The target was a MazG-like nucleotide pyrophosphohydrolase from Beephvirinae, or possibly one domain of it, with the sequence: MLDLDFKKAQELVAEAIASKGDGFVYEKAGGISCQYVHGITQTWDDIMEEYENDYSTAVTGCLVGDALKRGGIPIEVLGNEYVNDSGSDELLSTLQSKDFLRVSERARYYLSDVQASQDYGVPWGKANELALQGKQFRPVLDEDGEPTGEFREYQAWTEEKTSDVPH

The starting design was a 79-residue minibinder: HTLRAKRPSDDLVRRLFAFRRENIPGDASFDEILEFFERRRESGDFPGVSEAEFEEYFRGFRWLNRDLDELEEARRRQQ

Backbone model:
């Protein structure tokens, strides 16, 4: 059982960043959100006459996925097709409901902020720096909703009553 | 032979997850979450979600539960 308060979440994120460097940019595979696991293949099961997922070549992808794997969450859980590209709040709720972890509300907001900035192409070090302050780095959009090429800091959370007690 | 259920659309998942978060305690077990959705399915009270969309989500949710239970069991056998 992983007890994921704000401090523990910071430690796991820092370990993930240290492994790839502050300047690392996660590239999405073409979807709207990140994937926690990449490199899942499929093999045909002659007996069941269906494809089965094969995780032998699987690796973590985005920052939250890497951090949670370092925290002991199995890659087969993070890579499950109903989970792998879900938002971090949904992922954490699922993991908690299945007793893989307990997570505090403060840790939820922190991980959500890190993921949001990363998903806009922000390097992991900067994404984390802002998330420690309750901020995200978001693209500036023009009148047509198109990116201008500039980014701006947003205060995503101003928490007056955020518990750091894992559930 | 049988094909696994496809993951519901991202929009459907987001709407139903918001509903789950607003109506179920944060410390609820997976079984308690399933029971909650079963009761809402029976009542037909799904703002902005058709019955077919709910059935697609609920079936996917049961598949997820089965996959996670199987992984947990496999890990215990390796201890």
């Amino acid at each position: 059982m992983l007890d994921l308060d704000f401090k523990k979440a910071q430690e796991l994120v820092a370990e993930a960043i240290a492994s790839k460097g502050d300047g690392f940019v996660y590239e999405k595979a073409g979807g709207i959100s990140c994937q926690y696991v990449h490199g899942i293949t499929q093999t045909w099961d002659d007996i069941m006459e269906e494809y089965e997922n094969d995780y032998s070549t699987a690796v973590t992808g985005c920052l939250v996925g890497d951090a949670l794997k370092r925290g002991g969450i199995p890659i087969e859980v993070l890579g499950n097709e109903y989970v792998n590209d879900s938002g971090s709040d949904e992922l954490l709720s699922t993991l908690q409901s299945k007793d893989f972890l307990r997570v505090s509300e403060r840790a939820r907001y922190y991980l959500s902020d890190v993921q949001a900035s990363q998903d806009y192409g922000v390097p992991w070090g900067k994404a984390n720096e802002l998330a420690l302050q309750g901020k995200q780095f978001r693209p500036v959009l023009d009148e047509d909703g198109e990116p201008t090429g500039e980014f701006r800091e947003y205060q995503a959370w101003t928490e007056e009553k955020t518990s750091d007690v894992p559930h | 032979h049988t094909l696994r259920a496809k993951r519901p659309s991202d929009d459907l998942v987001r709407r139903l997850f918001a509903f789950r978060r607003e109506n179920i305690p944060g410390d609820a077990s997976f079984d308690e979450i399933l029971e909650f959705f079963e009761r809402r399915r029976e009542s037909g009270d799904f703002p902005g979600v058709s019955e077919a969309e709910f059935e697609e989500y609920f079936r996917g949710f049961r598949w997820l539960n089965r996959d996670l239970d199987e992984l947990e069991e496999a890990r215990r056998r390796q201890q």

The site comprised a target loop carrying Y82 and the flanking helices, with nonpolar surface around V77 and acidic groups at D85, D89 and E90. The binder's N-terminal loop lay against target Y82, its first helix faced the acidic stretch, its second met target S97, and its third reached from target Y82 to P74. All structures and effects reported here were computed by a structure prediction model, and real binding may differ. Each design was compared with the template, the best design up to that point.

The first design carried R7→P, at a loop arginine that lay against target Y82 and paired with target D85. It was disfavored by the calculation. No reliable binding mode emerged, possibly because the salt bridge was lost.

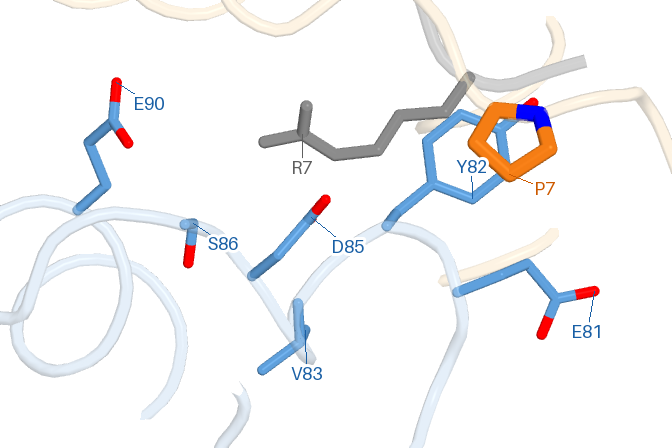
R7→P near target Y82 and D85, with the old side chain gray, the new one orange and target residues blue. These views use one predicted model apiece and draw its polar contacts as dashes; only those that persist from model to model count as bonds in the text.

R20→H replaced a helix 1 arginine that only grazed target S93 and T94. The edit was predicted to destabilize the complex. The binder could not be placed with confidence, which such marginal contacts did not explain.

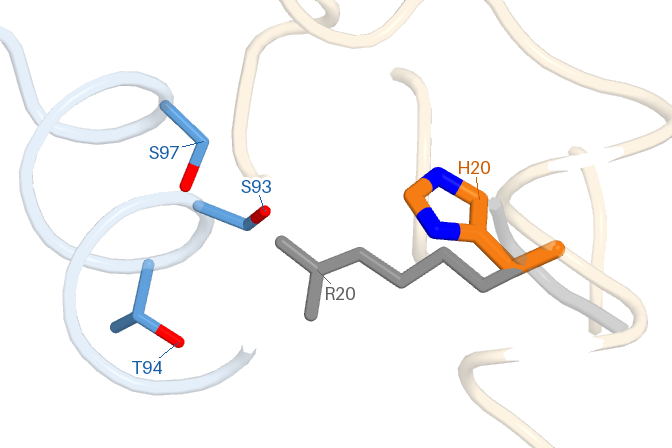
R20→H, overlaid on the template's pose, beside target S93, T94 and S97.

R7→P/G26→Q combined the earlier proline with an edit to a loop glycine whose backbone hydrogen-bonded to target Q96. The pair was favored and became the template. Binder P7 rested on target E81 and Y82, and Q26 kept the backbone bond, while binder L64 lost contact with target N80. Since proline alone had been disfavored, the gain pointed to position 26, where replacing glycine may have stiffened the loop.

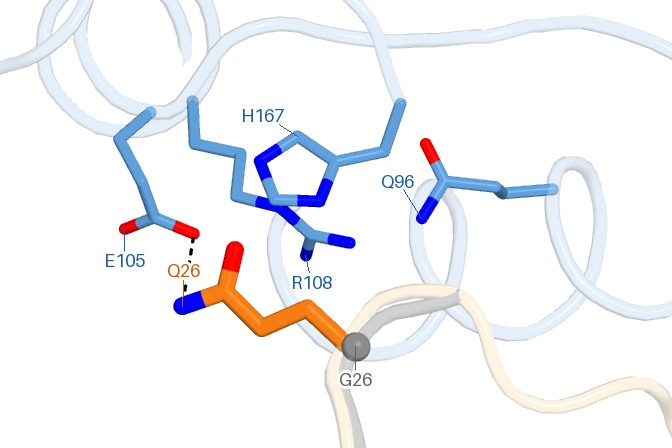
G26→Q with target Q96, E105, R108 and H167.

In helix 3, L71→V shortened a side chain touching target E76 and V77. It was predicted to stabilize the complex and was carried forward. Valine met target P74 and V77, a more uniformly nonpolar surface that probably suited it.

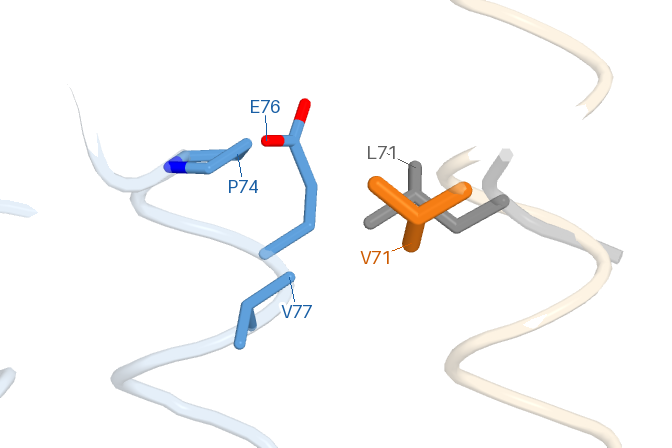
L71→V beside target P74, E76 and V77.

Q26→P removed a glutamine that, in this template, also hydrogen-bonded to target E105 and touched target H167. The prediction was essentially unchanged, and glutamine stayed. Proline preserved the backbone bond to target Q96, and binder R21 gained a salt bridge to target E105. Backbone restraint may therefore have mattered more here than glutamine's side-chain contacts.

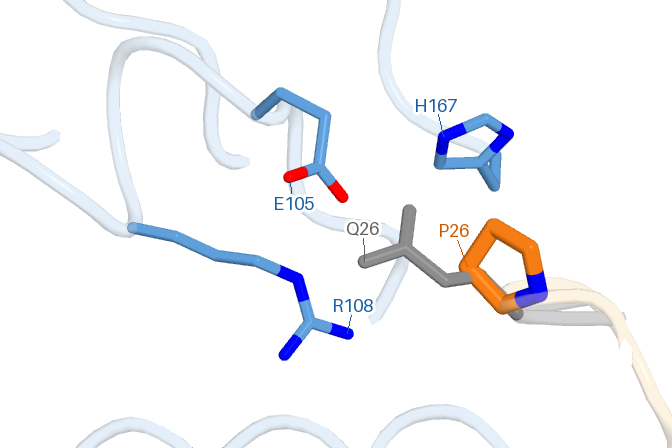
Q26→P near target E105, R108 and H167.

F17→I/I33→V altered a helix 1 ring lying across target D89, E90 and S93, and a helix 2 residue that skimmed target S97. The calculation strongly disfavored this design and gave no dependable pose. Loss of the broad aromatic contact was the likelier cause, although neither edit was tested alone.

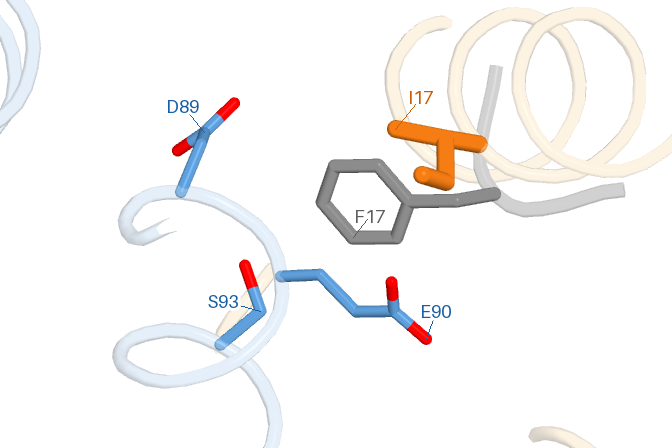
F17→I, overlaid on the template's pose, with target D89, E90 and S93.

L3→R changed an N-terminal loop residue with no consistent target contact. The design was favored and replaced the template. Arginine found no steady partner either, though contact with target H167 passed from binder Q26 to D27. The contacts offered no clear explanation.

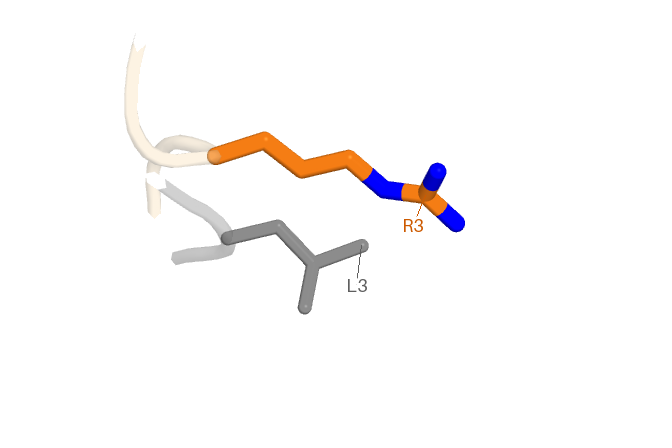
L3→R, with no target residue near enough to draw.

R75→L exchanged a helix 3 arginine that leaned on target P74. It was predicted to destabilize the complex severely, leaving the binder's placement uncertain. Arginine's reach or charge may have supplied something that a shorter, nonpolar side chain could not.

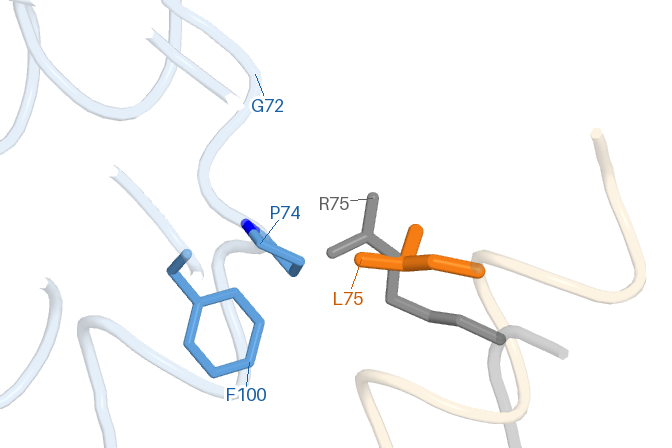
R75→L with target G72, P74 and F100.

E72→R reversed the charge of a helix 3 residue resting against target F100. This edit was disfavored. Arginine retained that contact, paired with target D99 and hydrogen-bonded to the backbone of target K98, but repulsion from the same lysine may have outweighed these additions.

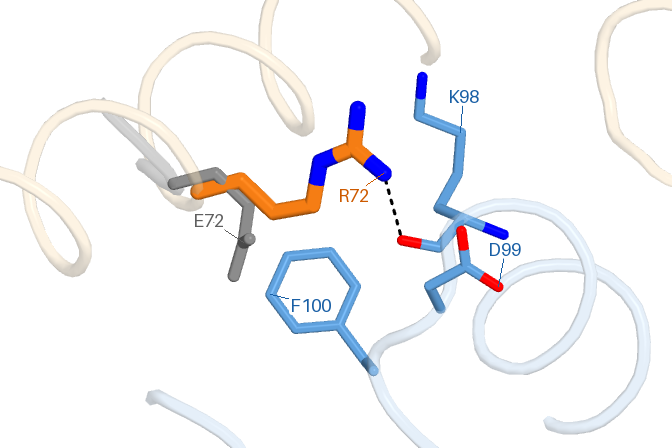
E72→R beside target K98, D99 and F100.

H1→S/D10→R changed the first residue, which had no lasting target contact, and a helix 1 aspartate close to target D85. Predicted to stabilize the complex, both edits entered the template. Binder S1 remained free, whereas R10 lay against target D85 and hydrogen-bonded to target S33. Relief of repulsion between the aspartates was a plausible cause, though the edits were not separated.

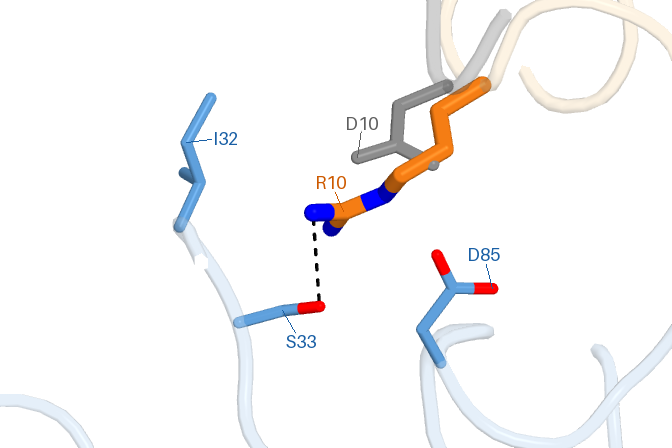
D10→R with target I32, S33 and D85.

L64→H replaced a helix 3 leucine seated among target Y82, V83 and T94. The design was heavily disfavored. No well-defined complex was obtained, suggesting that this largely nonpolar niche accommodated a polar ring poorly.

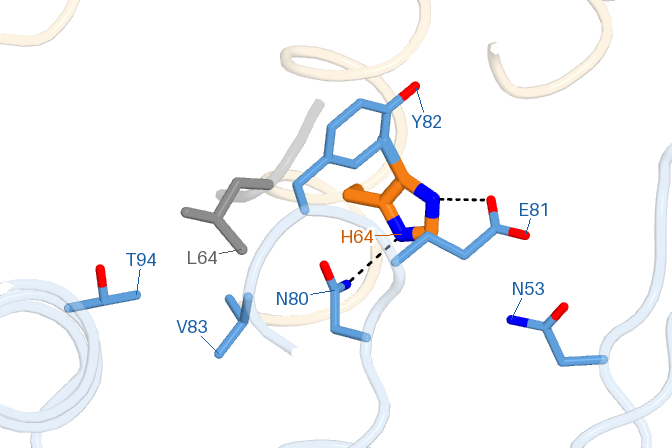
L64→H among target N80, Y82, V83 and T94.

A5→F/P7→S edited two loop residues, an alanine whose backbone bonded to target Y82 and the proline touching target E81 and Y82. A large destabilization was predicted. Phenylalanine contacted the tyrosine, but serine scarcely reached either of proline's partners. Lost packing and rigidity, or the added bulk, could have been responsible.

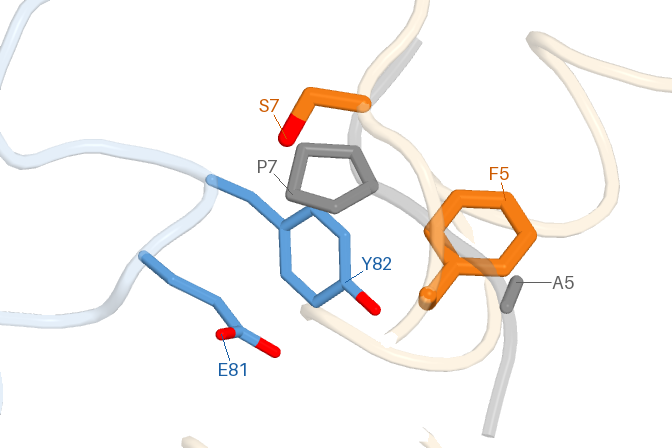
A5→F/P7→S beside target E81 and Y82.

P8→G/L64→F changed a loop proline at the edge of target Y82 and the leucine against target Y82, V83 and T94. The calculation placed it far below the template and found no convincing arrangement. A looser loop, crowding by the larger ring, or both may have contributed.

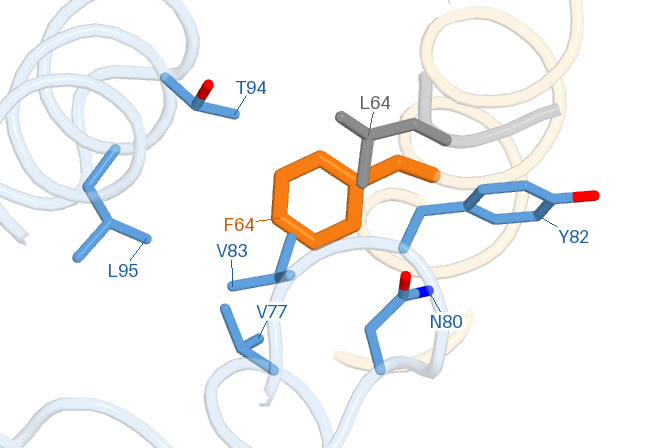
L64→F with target V77, Y82, V83, T94 and L95.

In helix 3, L68→V/E72→Y replaced a leucine touching target V77, K98 and F100 and the glutamate beside target F100. The pair was predicted to destabilize the complex substantially. Valine no longer reached target V77, while tyrosine spread over target P74, V77 and F100. The new ring apparently failed to compensate for the shorter side chain, or was itself unfavorable.

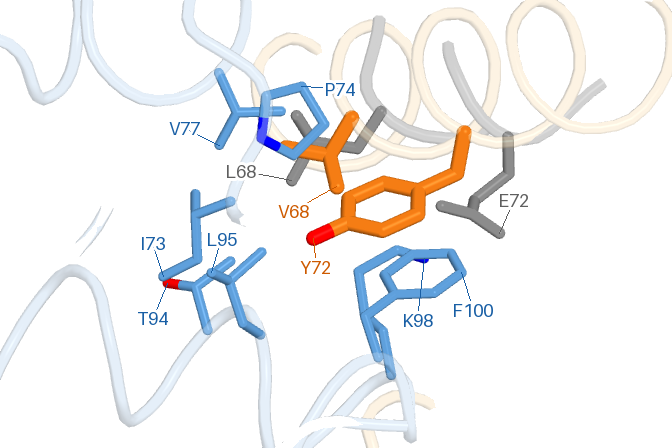
L68→V/E72→Y near target P74, V77, K98 and F100.

P8→I substituted only the proline that brushed target Y82. It was strongly disfavored. Isoleucine made no persistent contact, and neighboring binder P7 lost its contact with target E81, suggesting that P8 served mainly to shape the loop.

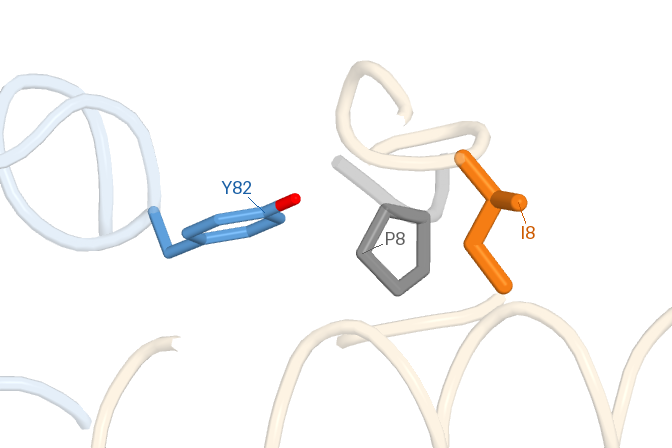
P8→I beside target Y82.

F30→G/L64→F removed a helix 2 ring and enlarged the leucine facing target Y82, V83 and T94. Binder F30 had lain against target S97 and K98, sharing a backbone hydrogen bond with the serine. The complex was predicted to be much less stable, and its geometry was unresolved. Glycine could have cost both packing and helix stability, but its effect could not be separated from that of L64→F.

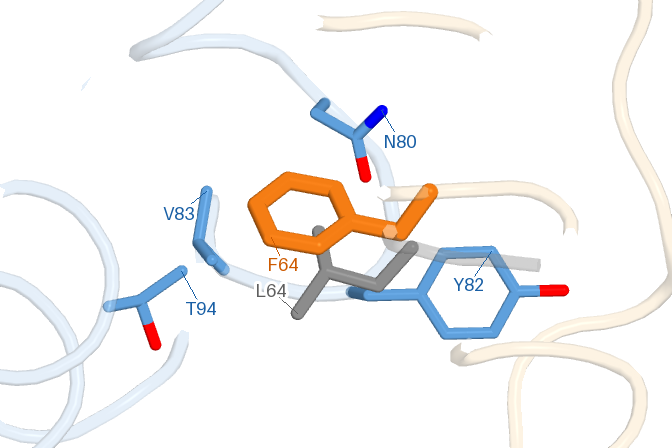
L64→F with target N80, Y82, V83 and T94.

R20→S/G60→A changed the helix 1 arginine, by then hydrogen-bonded to the backbone of target S93, and a helix 3 glycine in marginal contact with target Y82. The calculation favored the pair, and both were kept. Serine had no steady target contact, while alanine settled against the tyrosine. Its methyl group may have filled a gap and steadied the helix, although neither edit was isolated.

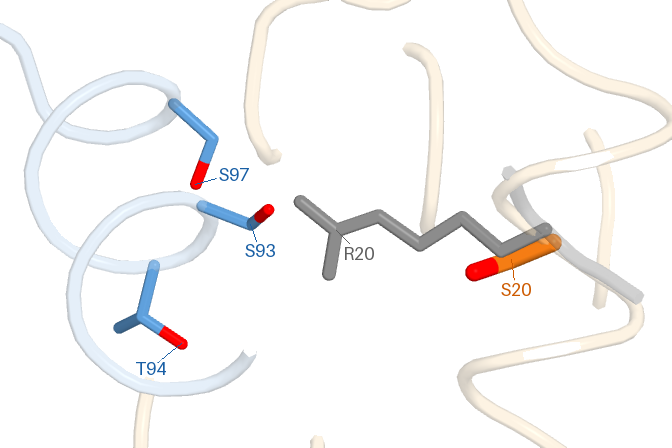
R20→S near target S93, T94 and S97.

This design was the best overall and was predicted to form a far more stable complex than the starting design. It carried H1→S/L3→R/R7→P/D10→R/R20→S/G26→Q/G60→A/L71→V, giving the sequence: STRRAKPPSRDLVRRLFAFSRENIPQDASFDEILEFFERRRESGDFPGVSEAEFEEYFRAFRWLNRDLDEVEEARRRQQ

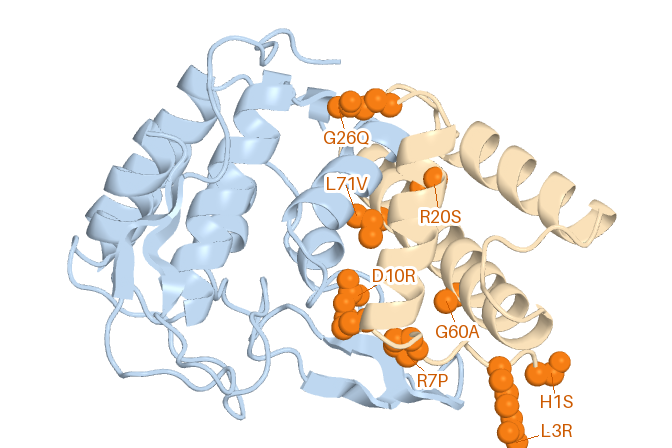
The final complex, with the target pale blue, the binder pale orange and side chains that differ from the start as orange spheres.

Taken together, the predictions favored a binder that surrounded target Y82, using a proline-shaped loop at binder positions 7 and 8 together with A60, W63 and L64 of helix 3. Further along that helix they favored closely sized aliphatic side chains, leucine at 68 and valine at 71, against target P74, V77 and F100, followed by arginine at 75. The acidic stretch was best met by an aromatic ring at binder position 17 and a positive charge at 10, where arginine paired with target D85 and E90 in the final model. Near target Q96 and S97, the preferred designs held glutamine or proline at 26 and retained F30, with both positions forming backbone hydrogen bonds.

The single edits argued against histidine at binder position 20 or 64, isoleucine at 8, leucine at 75, and arginine at 72 beside target K98. Proline at 7 was favored only once glycine 26 had also been replaced. Shrinking binder F17, F30 or L68, or enlarging A5 or L64, also appeared best avoided, although that evidence came only from paired edits.